# Reading a nanobody interface on an Spx/MgsR regulator

A leucine on one of the target's helices sits among four hydrophobic side chains of the starting nanobody, with lysines and arginines spread around it. The target is an Spx/MgsR family RNA polymerase-binding regulatory protein from Aliikangiella, or possibly one domain of it. All structures and binding outcomes here come from computer prediction rather than measurement.

Target: MSNALQVYGIRNCDTVKKALKWLNENQLDTEFHDFKKESLPEAVVAEWFSQIDQKKLINRRGLTWRKLDDSQKALTEPSDLIPLIIENPTLVKRPVVFHQGVWSVGYDESDWQSRFL

Starting nanobody: EVQLVESGGGLVQPGGSLRLSCAASGVDFRYSVMGWFRQAPGKGREFVATHEIDGSSSRTNYADSVKGRFTISRDNAGNSVYLQMNSLRAEDTAVYYCLFYLEYKSDDPEENEYWGQGTQVTVSS

Residues are numbered sequentially along each chain, without an antibody scheme, which makes that leucine the target's Leu63. Each trial makes replacements in the parent, the best design so far, either in its framework or in its binding loops, CDR1 to CDR3. Replacements carry forward only when a variant becomes the new parent.

## CDR3 around the target's Asp14, Leu63 and Arg61

Q: Lys105Tyr replaces a CDR3 lysine that only grazes the target's Asp14. Would this variant bind more weakly than the parent, or more strongly?

A: More weakly, by prediction. The tyrosine hardly reaches Asp14 either, and the binder's Glu103 loses its packing on the target's Thr90. A positive side chain probably suits this acidic neighbor better than a ring does.

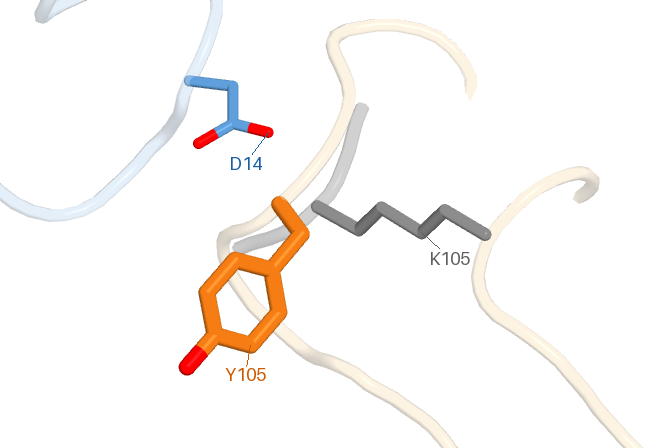
Lys105Tyr beside the target's Asp14, with the old side chain gray, the new one orange and the target's residues blue. Here and below, any dashes link polar atoms that lie close in one sampled model; the text goes by what most predictions agree on, which may be fewer bonds.

Q: Leu99Gly removes a CDR3 side chain that rests on the target's Leu63. Is it fair to say the variant outperforms the parent?

A: No, predicted binding is on par. Glycine makes no lasting contact. Further along the loop, Glu103 gains hydrogen bonds to the target's Thr64, and the target's Asp14 trades a backbone bond with the binder's Tyr104 for a salt bridge with Lys105. These adjustments may offset the lost packing.

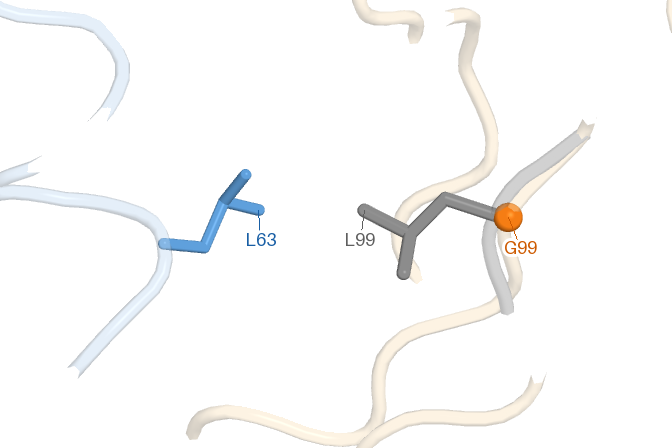
Leu99Gly beside the target's Leu63.

Q: Glu110Asp shortens a CDR3 acid that brushes the target's Arg61. Is binding enhanced?

A: No, the prediction is essentially unaltered. The aspartate forms a salt bridge with Arg61, but water may compete well enough to leave little net gain.

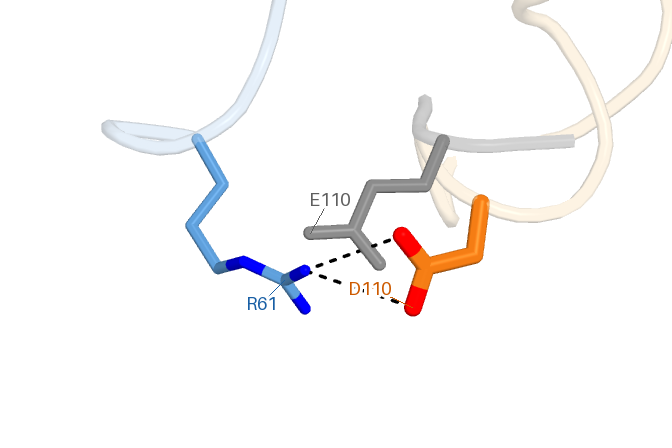
Glu110Asp beside the target's Arg61.

## The loops around the target's Lys36 and Lys67

Q: Thr50Tyr enlarges a CDR2 residue that packs against the target's Lys67 and hydrogen-bonds to it. How does binding shift, if at all?

A: Predicted binding shifts sharply downward. The nanobody can no longer be placed reliably, so its new contacts are unknown. The ring may be too large for the space that threonine fills.

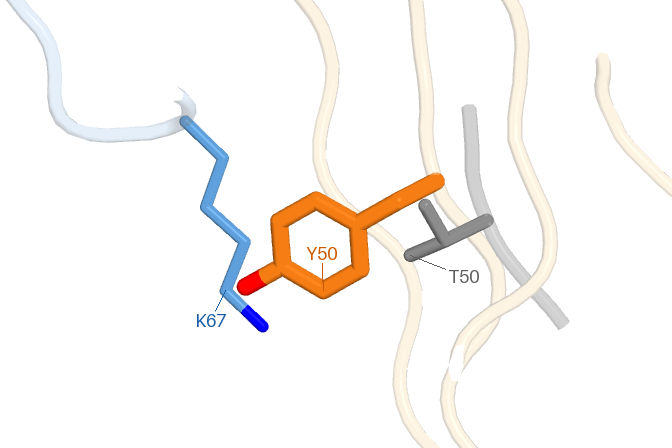
Thr50Tyr with the target's Lys67.

Q: Asp54Asn+Pro109Tyr changes a CDR2 aspartate salt-bridged to the target's Lys36 and a CDR3 proline lying against the target's Arg61. Would binding be weaker or stronger?

A: Weaker, the prediction says. Asn54 has no steady partner, while Tyr109 lies against the target's Asn59, Arg61 and Gly62 and hydrogen-bonds to its Arg94. The broader contact brings no net benefit, and either replacement could be responsible.

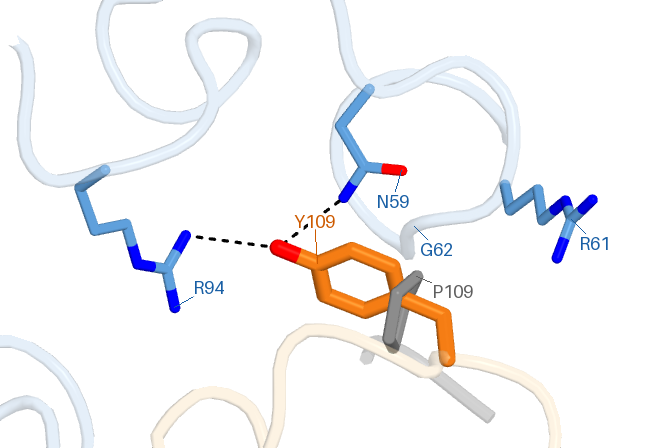
Pro109Tyr among the target's Asn59, Arg61, Gly62 and Arg94.

Q: Asp54Tyr puts a ring in place of that same salt bridge to the target's Lys36. Does it outperform the parent?

A: No, computed binding is comparable. Tyr54 settles against the target's Ile10, Asn12 and Lys36, so packing may compensate for the missing charge pair.

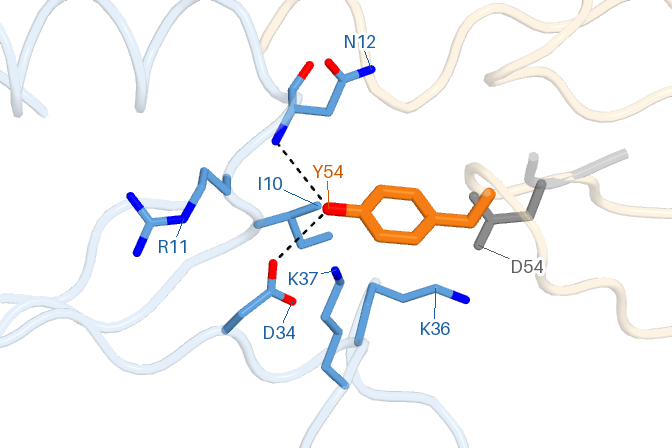
Asp54Tyr near target residues including Ile10, Asn12 and Lys36.

Q: Asp54Arg+Glu103Pro reverses the charge facing the target's Lys36 and replaces a CDR3 glutamate. That glutamate touches the target's Thr90 and holds its Arg94 by both a salt bridge and a backbone hydrogen bond. Is binding enhanced?

A: Yes, predicted binding is greatly enhanced, and this variant becomes the parent. Both salt bridges disappear. Arg54 bonds to the backbone of the target's Glu87, Pro103 keeps the Thr90 packing and the backbone bond, and the binder's Tyr31 now meets Lys36. Proline may stiffen CDR3 in a useful shape, though this trial cannot separate the two replacements.

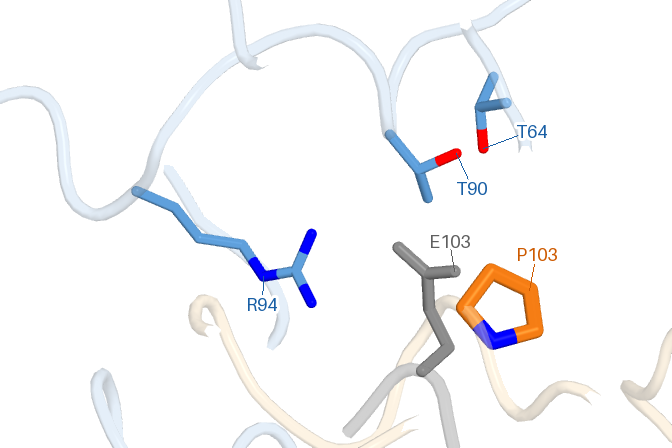
Glu103Pro with the target's Thr64, Thr90 and Arg94.

Q: Tyr31Asp replaces the CDR1 ring that now leans on the target's Lys36. Which way does binding move, if it moves?

A: Upward in the prediction, and Asp31 joins the parent. It forms a salt bridge with Lys36, which suggests that a short acid fits the lysine well in this particular parent.

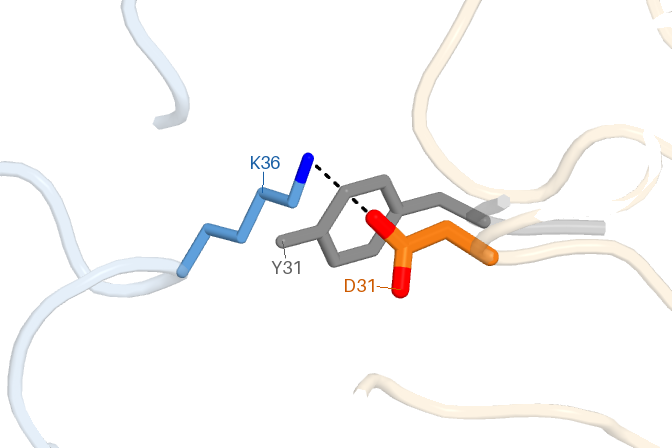
Tyr31Asp beside the target's Lys36.

Q: Arg59His+Lys105Gly removes two positive side chains. In CDR2, Arg59 pairs with the target's Glu87, hydrogen-bonds to its Asn88 and sits near its like-charged Lys67. Lys105 now holds the target's Asp14 through a salt bridge and a backbone bond. Weaker or stronger?

A: Far weaker, as modelled, with no trustworthy arrangement of the complex to inspect. Lost charge pairs and a floppier CDR3 are both plausible causes, and neither replacement can be singled out.

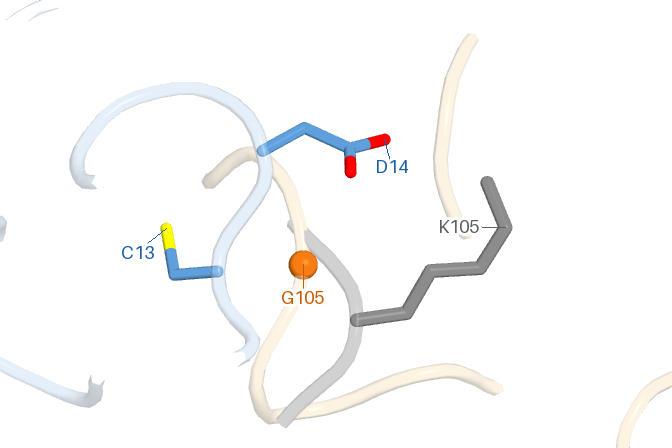
Lys105Gly with the target's Cys13 and Asp14.

Q: Asp31Glu lengthens the acid paired with the target's Lys36 by one carbon. Does the variant outperform the parent?

A: No, it is predicted to underperform. The bridge to Lys36 survives. Elsewhere, the binder's Glu52 loses a bridge to the target's Lys67, while its Glu113 gains one to the target's Arg66. The contacts give no clear explanation, though the extra reach may nudge neighboring loops.

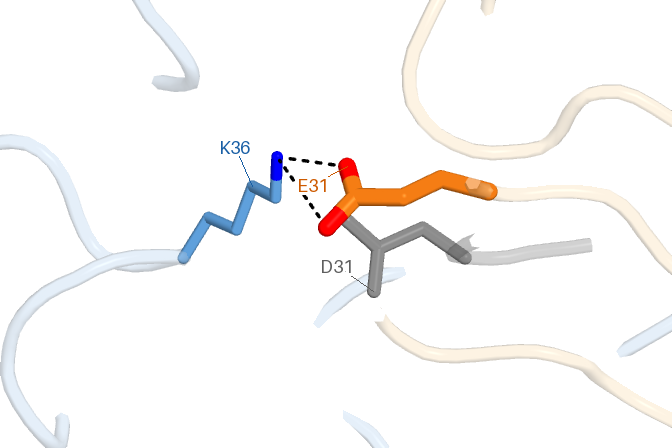
Asp31Glu beside the target's Lys36.

## CDR3 from the target's Leu63 to its Arg94

Q: Tyr101Ser trims a CDR3 ring that presses on the target's Leu63. Is binding enhanced?

A: Yes, computed binding improves, and Ser101 is carried forward. Serine scarcely reaches Leu63, but the binder's Glu113 gains a bridge to the target's Arg66. The binder's Arg54 switches from the target's Glu87 to the backbone of its Lys36, and the binder's Arg59 loses its bridge to Glu87. Removing bulk may let the surfaces settle together more comfortably.

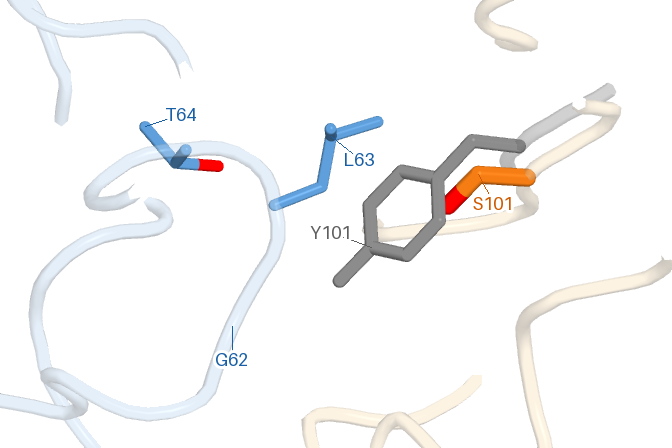
Tyr101Ser beside the target's Gly62, Leu63 and Thr64.

Q: Asp31Glu+Asp107Arg lengthens the acid at the target's Lys36 and reverses a CDR3 charge. Asp107 bonds through its own backbone to the target's Asn59, and also bonds to the backbone of the target's Arg94. How does binding shift, if at all?

A: Steeply downward, by prediction. Glu31 keeps its Lys36 contacts. Arg107 keeps the Asn59 bond and touches the target's Thr15, but loses the bond to Arg94. A positive charge is probably unwelcome beside that arginine, although Asp31Glu hurts the earlier parent on its own and may share the blame.

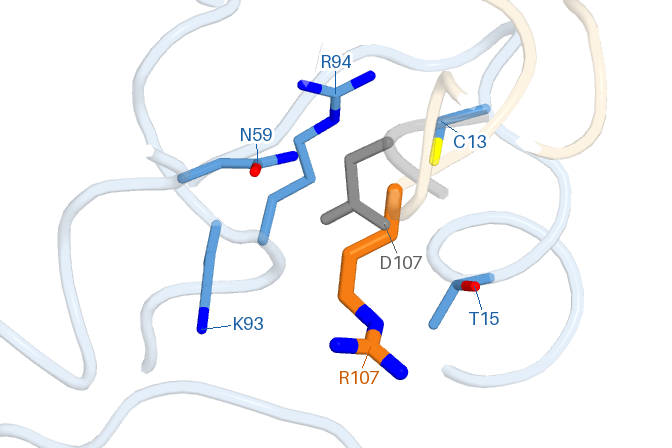
Asp107Arg among the target's Cys13, Thr15, Asn59, Lys93 and Arg94.

Q: Tyr104Trp enlarges a CDR3 residue whose ring touches the target's Ile10, Lys36 and Thr90 and whose backbone bonds to the target's Arg94. Would binding weaken or strengthen?

A: Probably neither, as the predictions are roughly equal. Tryptophan keeps those contacts and adds the target's Pro89, while the binder's Ser106 loses its backbone bond to Arg94. Either ring seems to cover this patch adequately.

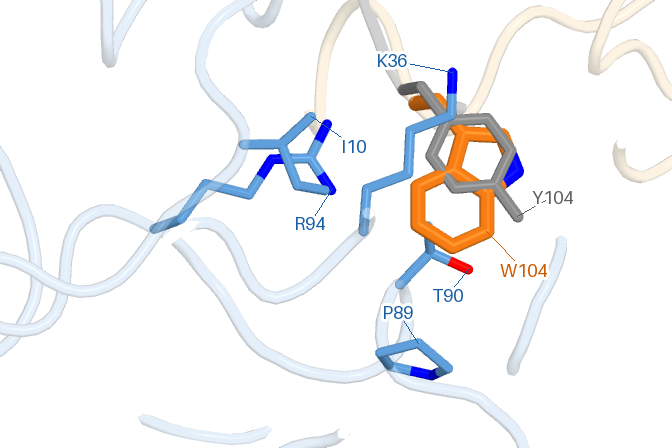
Tyr104Trp among the target's Ile10, Lys36, Pro89, Thr90 and Arg94.

Q: Pro103Glu restores the starting residue where proline rests on the target's Thr90 and makes a backbone bond to its Arg94. Does it outperform the parent?

A: No, modelled binding falls short. Glutamate keeps the backbone bond but leaves Thr90 for the target's Leu63 and Thr64, hydrogen-bonding to the latter. This isolates a benefit of proline, plausibly its restraint of the loop.

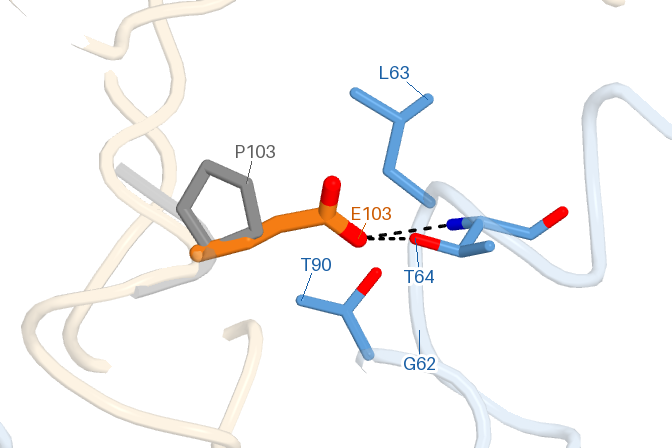
Pro103Glu with the target's Gly62, Leu63, Thr64 and Thr90.

## Contacts at the target's Lys36, Thr90 and Arg66

Q: Arg54Ile replaces the CDR2 arginine bonded to the backbone of the target's Lys36. Is binding enhanced?

A: No, it is expected to stay about the same, although isoleucine finds no stable contact. The arginine seems dispensable here, which points to proline as the likelier source of the gain from Asp54Arg+Glu103Pro.

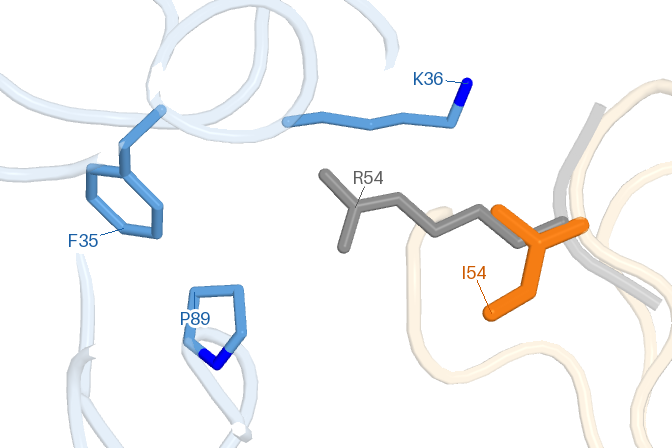
Arg54Ile near the target's Phe35, Lys36 and Pro89.

Q: Pro103His puts an aromatic side chain where proline meets the target's Thr90 and Arg94. Does binding shift, and which way?

A: It shifts downward in the prediction. Histidine keeps both contacts and adds a hydrogen bond to the target's Thr64. Contacts alone do not explain the loss, which fits the idea that proline helps through backbone shape.

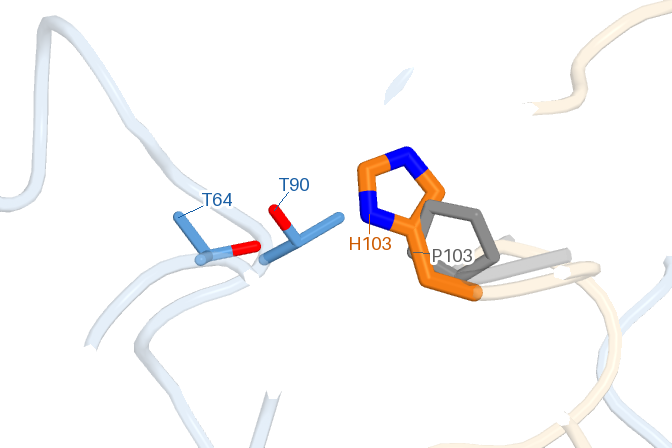
Pro103His with the target's Thr64 and Thr90.

Q: Glu113Tyr replaces the CDR3 acid salt-bridged to the target's Arg66. Would the variant bind more weakly or more strongly?

A: Much more weakly, as computed. Tyrosine lies against the target's Leu63 and bonds to its backbone, but the bridge to Arg66 is gone. The new contacts apparently cannot replace the charge pair, and the ring's bulk may add to the cost.

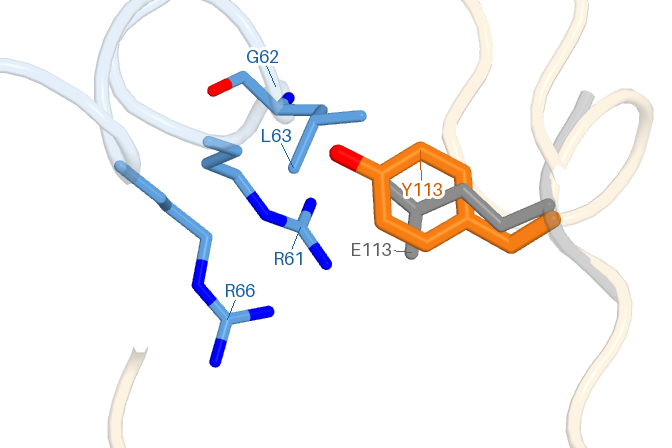
Glu113Tyr among the target's Arg61, Gly62, Leu63 and Arg66.

Q: Asp31Tyr restores the original ring where aspartate touches and salt-bridges the target's Lys36. Does it outperform the parent?

A: No, predicted performance is on par, so Asp31 stays. Tyrosine still rests on Lys36, while the binder's Arg54 gains bonds to the target's Glu87 and Asn88, and its Arg59 pairs with Glu87. These may compensate for the lost bridge, so aspartate's earlier advantage seems to depend on its surroundings.

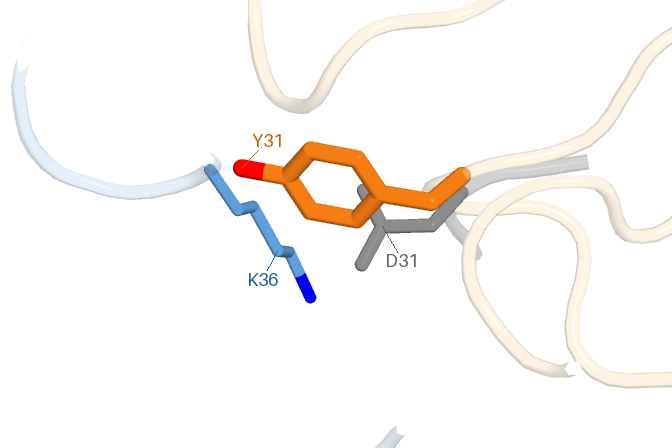
Asp31Tyr beside the target's Lys36.

## The whole interface

The best design is Tyr31Asp+Asp54Arg+Tyr101Ser+Glu103Pro. It is predicted to bind far better than the starting nanobody, and its interface is modelled with confidence.

Final nanobody: EVQLVESGGGLVQPGGSLRLSCAASGVDFRDSVMGWFRQAPGKGREFVATHEIRGSSSRTNYADSVKGRFTISRDNAGNSVYLQMNSLRAEDTAVYYCLFSLPYKSDDPEENEYWGQGTQVTVSS

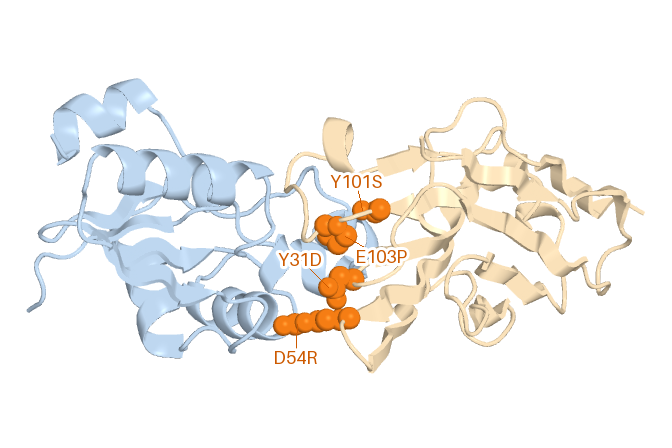
The final complex, with the target pale blue, the binder pale orange and the side chains that differ from the start shown as orange spheres.

The predictions favor a binder that surrounds the target's Leu63 with hydrophobic side chains without crowding it. The binder's Val33, Phe37 and Leu99 provide that cover, although Leu99 can be spared in the starting design, and a small serine beats tyrosine at 101. Against the target's Lys67, they favor a compact threonine at binder position 50.

Along CDR3, they favor proline at 103, an aromatic ring at 104 and a backbone that hydrogen-bonds to the target's Arg94. The preferred charges are an acid at 113 facing the target's Arg66, lysine at 105 near its Asp14 and, less certainly, aspartate at 107. Binder position 31 takes aspartate, or tyrosine in the final setting, while position 54 tolerates quite different side chains.

The predictions argue against tyrosine at binder positions 50, 105 and 113, the longer acid at 31, and giving up Pro103. The pairs Arg59His+Lys105Gly, Asp31Glu+Asp107Arg and Asp54Asn+Pro109Tyr are also disfavored. On this target, loop shape and well-placed charges appear to do more for predicted binding than extra contacts do.